The binder covers a highly charged face of a bacterial Holliday junction resolvase: a helix lined with lysine, arginine and glutamate, plus neighboring strand and loop residues.

Target sequence: MNSRNKGAKGERELSNILKEKGFTDCRRGQQYCGSNGDADVVGLQGIHIECKRVQKLNLENAMQQAINDAREDEIPAVFHRQDRKKWKVTLLLDDFVTLYKKAQH

Starting binder: QELSLEELYDQLWETFLSALAAFNAGKLTKAQVRAATAKANRIIKQLLEKETDEEGLIFYEDVGEYITTRLAELMEAVEEREAQ

Predicted structure:
Amino acid sequence: MNSRNKGAKGERELSNILKEKGFTDCRRGQQYCGSNGDADVVGLQGIHIECKRVQKLNLENAMQQAINDAREDEIPAVFHRQDRKKWKVTLLLDDFVTLYKKAQH
Amino acid sequence: QELSLEELYDQLWETFLSALAAFNAGKLTKAQVRAATAKANRIIKQLLEKETDEEGLIFYEDVGEYITTRLAELMEAVEEREAQ
């Protein structure tokens, strides 16, 4: 199975989990030839999603990809998991603090 | 003809998400959860029979366990609602 097929399965999985959690407009991002800035999954307002369903994650590279592709008004986030492990979200520290402060209000 | 792995996977999720939507609308019955669970189990079996790749089998086993667990929890939620 090539890496593009693995990515597509992971993106569909994440989209469906987010729909289950109440974000019913979440879906795989559309693919644009030569375009940058498209999230792997769309539908979380204000979040740029980079999705990595992989056994060996290069987290720094994934975070840099998310940072580079995020719009200025979006928080870059890497949503990732290995087989048989829970989904995790990695954010920049300042972005986590921003979200946490919003949830306090 | 025979459904692809992708079509079966999408049907598996649609089965669960449709039941969840009905529950959130106050319209899901125990019989409907049982039917959704039976359908999900049939789809999972088809996925595991059709997939030949080891990574694919692990992927579908993982999602199958997730979906069946979530449907069991949904049955409990329906039972609780009907007891009120």
């Amino acid at each position: 199975m090539n890496s593009r097929n693995k990515g597509a399965k992971g993106e569909r999985e994440l989209s469906n989990i987010l729909k289950e959690k109440g974000f019913t407009d979440c879906r795989r991002g559309q693919q644009y030839c030569g375009s940058n800035g498209d999230a792997d999954v769309v539908g979380l307002q204000g979040i740029h999603i980079e999705c990595k369903r992989v056994q060996k994650l290069n987290l720094e590279n994934a975070m840099q990809q998310a940072i580079n592709d995020a719009r200025e008004d979006e928080i870059p986030a890497v949503f990732h998991r290995q087989d048989r492990k829970k989904w995790k979200v990695t954010l920049l520290l300042d972005d986590f603090v921003t979200l946490y402060k919003k949830a306090q209000h | 003809q025979e459904l692809s792995l992708e079509e079966l996977y999408d049907q598996l999720w649609e089965t669960f998400l449709s039941a969840l939507a009905a529950f959130n609308a106050g319209k899901l019955t125990k019989a409907q959860v049982r039917a959704a669970t039976a359908k999900a189990n049939r789809i999972i079996k088809q996925l595991l029979e059709k997939e030949t790749d080891e990574e694919g089998l692990i992927f579908y086993e993982d999602v199958g366990e997730y979906i069946t667990t979530r449907l069991a929890e949904l049955m409990e939620a329906v039972e609780e609602r009907e007891a009120q």

All structures and effects here come from computational prediction, and real binding may differ. Each mutant is built from the current lead, initially the starting binder, and succeeds it only if predicted to bind better.

## Position 17

Would Leu17→Phe hurt how this binder sticks to the target? Yes, it is predicted to. Leu17, in the binder's first helix, rests against target Lys19 and Glu20. With phenylalanine, the model finds no reliable placement, perhaps because the rigid ring fits these side chains poorly.

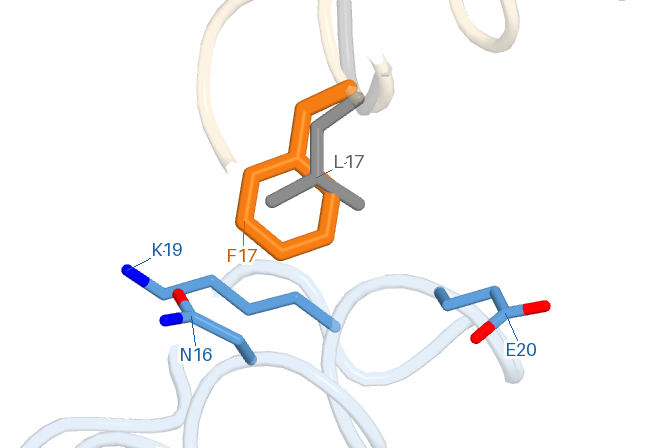
Leu17→Phe, overlaid on the earlier pose near target Asn16, Lys19 and Glu20, with the old side chain gray, the new orange and target residues blue. The close-ups each come from a single predicted structure, whose polar contacts are dashed; a bond that most other predictions lack is treated as absent in the text.

## Positions 9 and 59

True or false: Tyr9→Phe with Phe59→Tyr would favor binding. False; predicted binding declines. In the first helix, Phe9 keeps tyrosine's contact with target Arg12 and adds Glu13. In the third, Tyr59 still meets target Lys9 and Arg53, adding Glu13 and a hydrogen bond to Lys9's backbone. These gains leave the decline unexplained.

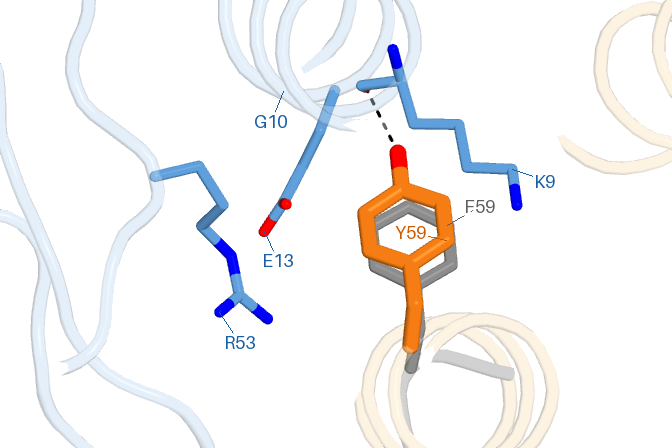
Phe59→Tyr beside target Lys9, Glu13 and Arg53.

## Positions 17 and 51

Does the mutant with Leu17→Asn and Glu51→Gln hold the target more tightly? Seemingly not; its predicted grip loosens. Asparagine is shorter and more polar than leucine, while glutamine lacks the charge behind loop residue Glu51's salt bridge to target Lys9. Either change could matter, and the placement is uncertain.

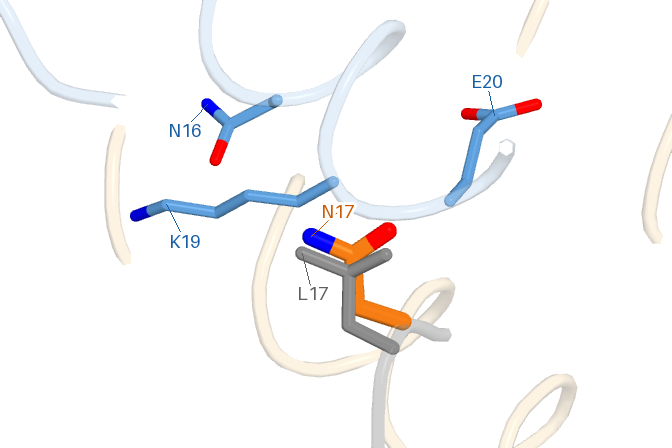
Leu17→Asn near target Asn16, Lys19 and Glu20.

## Positions 59 and 66

Would skipping Phe59→Gln with Tyr66→Ile mean missing a better binder? No, predicted binding falls sharply. These replacements remove rings from the third helix: Phe59 lies against target Lys9 and Arg53, and Tyr66 touches and hydrogen-bonds to target Glu20. Isoleucine's side chain cannot make that bond, but without a dependable structure, neither replacement can be singled out.

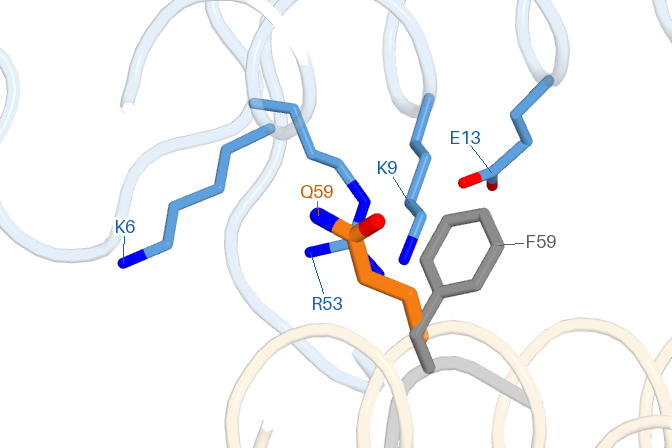
Phe59→Gln near target Lys9, Glu13 and Arg53.

## Positions 66 and 70

Can Tyr66→Glu with Arg70→Asn out-bind the current lead? No, it is predicted to fall far short. Both original residues engage target Glu20, Arg70 through a salt bridge. The mutant has no convincing placement; removing a positive charge and adding a negative one beside that glutamate probably creates repulsion.

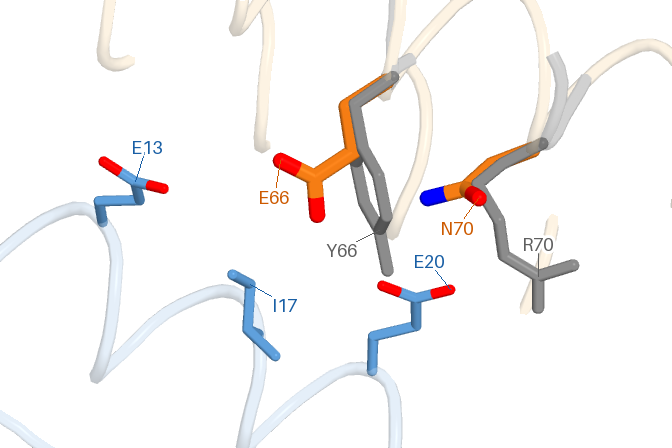
Tyr66→Glu and Arg70→Asn, overlaid on the earlier pose near target Glu13, Ile17 and Glu20.

## Positions 55 and 66

Is the mutant with Glu55→Leu and Tyr66→Lys predicted to be the better binder? No, it is predicted worse. Leucine cannot keep Glu55's salt bridge from the third helix to target Lys6. Lysine could in principle pair with target Glu20, but gives up tyrosine's broad surface. The modelled complex is too uncertain to separate these effects.

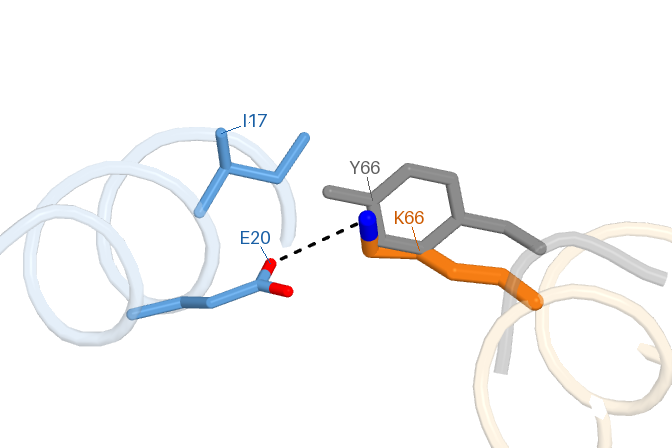
Tyr66→Lys near target Ile17 and Glu20.

## Positions 59 and 62

Would Phe59→His with Asp62→Asn hurt binding? No, little effect is expected, and the current lead stays. His59 keeps touching target Lys9 but trades Arg53 for Glu13. Asp62's salt bridges to target Arg53 and Arg81 and its bond to Arg84's backbone give way to a hydrogen bond with Arg81 and contact with Asp83 and Arg84. Gains elsewhere, including binder Asp10 pairing with target Arg12, may compensate.

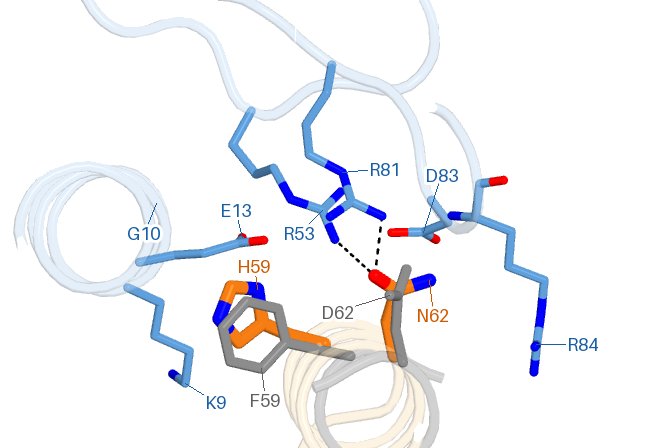
Phe59→His and Asp62→Asn among target Lys9, Glu13, Arg53, Arg81, Asp83 and Arg84.

## Position 13

True or false: Trp13→Leu would favor binding. False; it is predicted to disfavor binding strongly. Trp13 reaches from the first helix to target Asn16 and Ile17. Leucine is also hydrophobic, yet yields no trustworthy complex, suggesting that this patch needs tryptophan's large, flat surface.

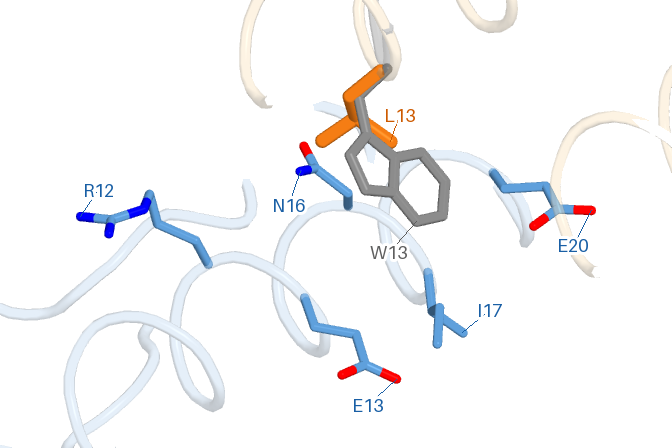
Trp13→Leu, overlaid on the earlier pose near target Glu13, Asn16, Ile17 and Glu20.

## Positions 13 and 60

Does the mutant with Trp13→Ser and Tyr60→Glu hold on more tightly? Seemingly not; its predicted grip loosens greatly, and its position is unresolved. Tyr60, in the third helix, only grazes target Lys9. Given the leucine result, losing Trp13's ring is the likelier cause, although Glu60 may contribute.

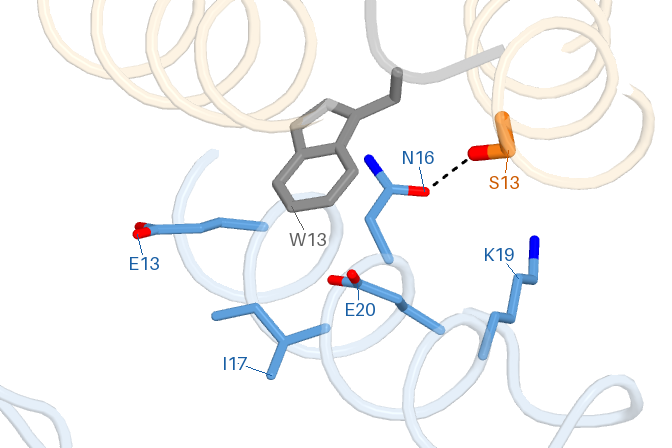
Trp13→Ser near target Asn16, Ile17 and Glu20.

## Positions 16 and 66

Would skipping Phe16→Tyr with Tyr66→Arg mean missing a better binder? Yes, it is predicted to bind better and becomes the current lead. In the first helix, Tyr16 keeps phenylalanine's contact with target Glu20 and adds a hydrogen bond. Arg66 swaps tyrosine's hydrogen bond for a salt bridge to Glu20 and leans against target Ile17.

Together, they plausibly satisfy that glutamate better. This seems to outweigh binder Asp62 losing its bond to target Arg84's backbone and approaching the like-charged target Glu13.

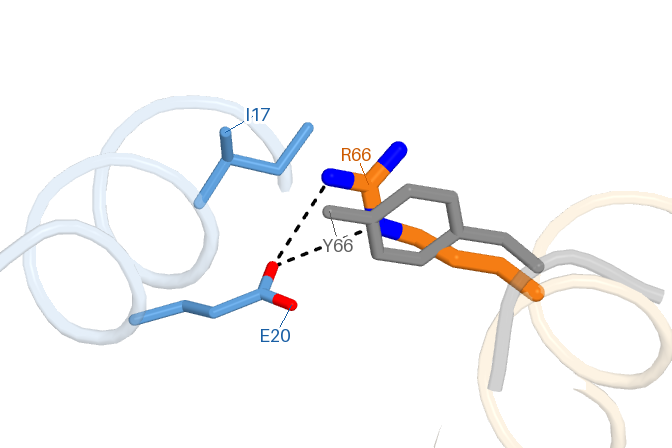
Tyr66→Arg beside target Ile17 and Glu20.

## Positions 10 and 16

Can Asp10→Glu with Tyr16→Phe out-bind the current lead? No, it falls far short in the prediction, with no reliable placement. Glutamate lengthens the first-helix side chain that pairs with target Arg12, and phenylalanine removes the hydroxyl bonded to target Glu20. The starting binder has a plausible complex with Phe16, so the hydroxyl may not be the whole explanation.

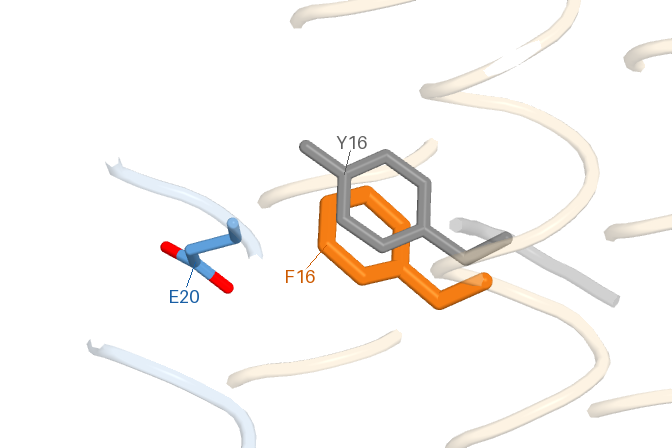
Tyr16→Phe near target Glu20.

## Positions 6 and 16

Is the mutant with Glu6→Asp and Tyr16→His predicted to be the better binder? Yes, and it becomes the current lead. Early in the first helix, the shorter Asp6 retains the salt bridge to target Arg12 and adds one to Lys9. His16 preserves the contact and hydrogen bond with target Glu20, while binder Tyr60 gains a hydrogen bond to target Lys9. Better engagement of that lysine may explain the gain.

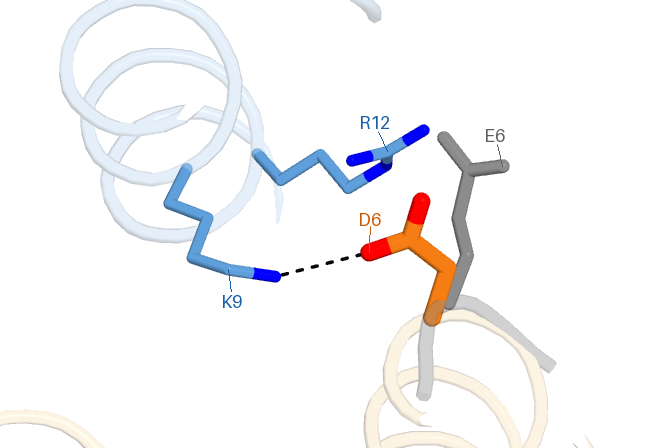
Glu6→Asp beside target Lys9 and Arg12.

## Positions 55 and 59

Would Glu55→Thr with Phe59→Leu hurt binding? Yes, a large loss is predicted. Thr55 touches target Lys6 but cannot form a salt bridge. Leu59 still meets target Lys9 and Arg53 but loses the ring's contact with Glu13. Smaller side chains may cover this region poorly, despite new contacts elsewhere with target Glu13 and Asn16.

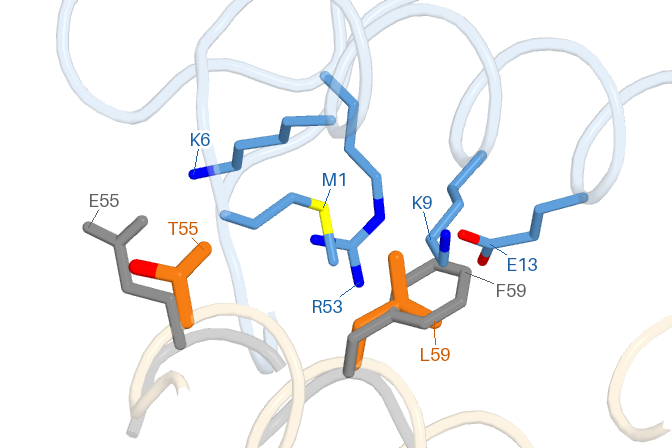
Glu55→Thr and Phe59→Leu near target Lys6, Lys9, Glu13 and Arg53.

## Positions 60 and 61

True or false: Tyr60→Phe with Glu61→Asp would favor binding. False; predicted binding drops steeply. Phe60 touches target Lys9 but cannot hydrogen-bond to it, while the shorter Asp61 keeps the salt bridge to target Arg84. The missing hydroxyl is a suspect, but binder Tyr9 gains a bond to that lysine's backbone, and the contacts hardly explain so large a drop.

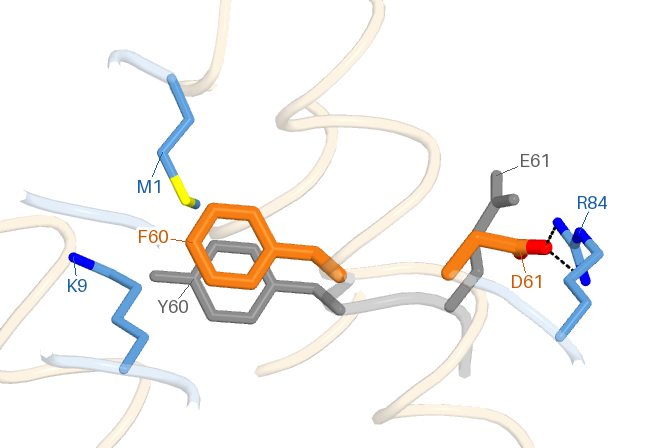
Tyr60→Phe and Glu61→Asp near target Lys9 and Arg84.

## Position 55

Does the Glu55→Trp mutant hold on more tightly? Seemingly yes; its predicted grip improves, making it the current lead. In place of a salt bridge to target Lys6, tryptophan lies against Lys6 and Lys9 and hydrogen-bonds to Asp83. Its broad ring probably suits the lysines' long carbon chains, and its NH can donate a hydrogen bond.

Binder Asp6 also gains a backbone hydrogen bond to target Arg12. The improvement comes despite binder Glu61 and Asp62 losing salt bridges to target Arg84 and Arg53, respectively.

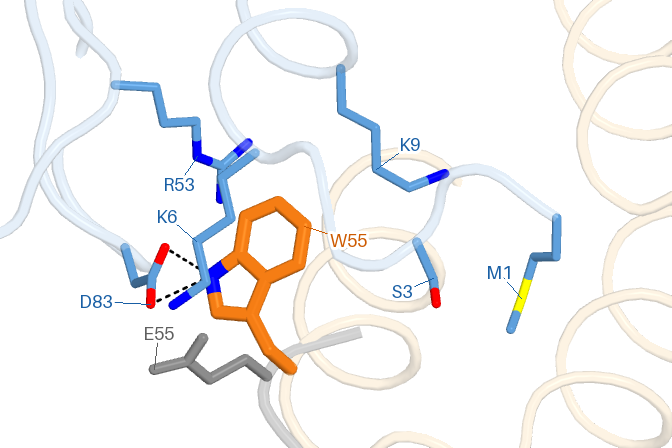
Glu55→Trp among target Lys6, Lys9 and Asp83.

## Positions 16 and 22

Would skipping His16→Tyr with Ala22→Gln mean missing a better binder? No, predicted binding is about the same, so neither replacement is kept. Tyrosine touches and hydrogen-bonds to target Glu20 as histidine does, suggesting that either ring serves. Binder position 22 makes no lasting contact either way. Binder Asp6 loses its bonds to target Arg12, and binder Trp13 its contact with target Glu20, at little apparent cost.

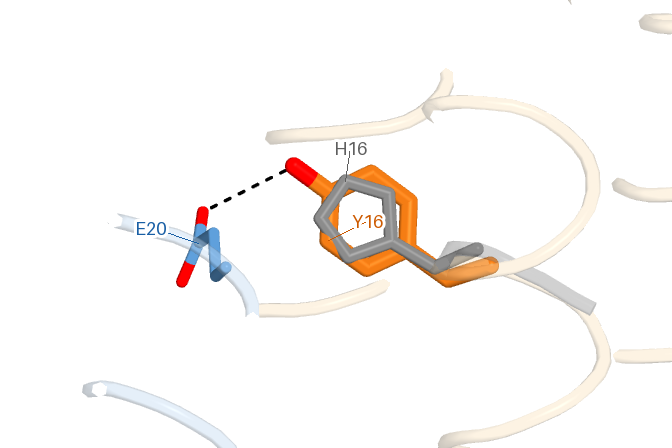
His16→Tyr beside target Glu20.

## What this target favors

The best design carries Glu6→Asp, Phe16→His, Glu55→Trp and Tyr66→Arg. It is predicted to bind far better than the starting binder, with a confidently modelled interface.

Final binder: QELSLDELYDQLWETHLSALAAFNAGKLTKAQVRAATAKANRIIKQLLEKETDEWGLIFYEDVGERITTRLAELMEAVEEREAQ

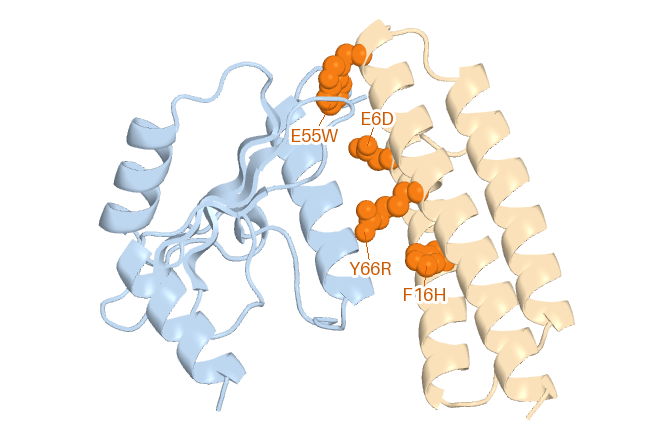
The final complex, with the target pale blue, the binder pale orange and side chains that differ from the start as orange spheres.

The predictions favor large rings on the binder: Trp13 over target Asn16 and Ile17, Trp55 against target Lys6 and Lys9, and Phe59 by target Lys9, Glu13 and Arg53. Around target Glu20, they favor histidine or tyrosine at binder position 16, arginines at 66 and 70, and leucine at 17. Binder Asp6 and Asp10 complement target Arg12, while Asp6 and Tyr60 engage target Lys9.

The clearest things to avoid, by these predictions, are shrinking Trp13 and putting phenylalanine at 17. Paired replacements also caution against negative charge at 66, nonaromatic residues at 59 and losing Tyr60's hydroxyl, though none of these is tested alone.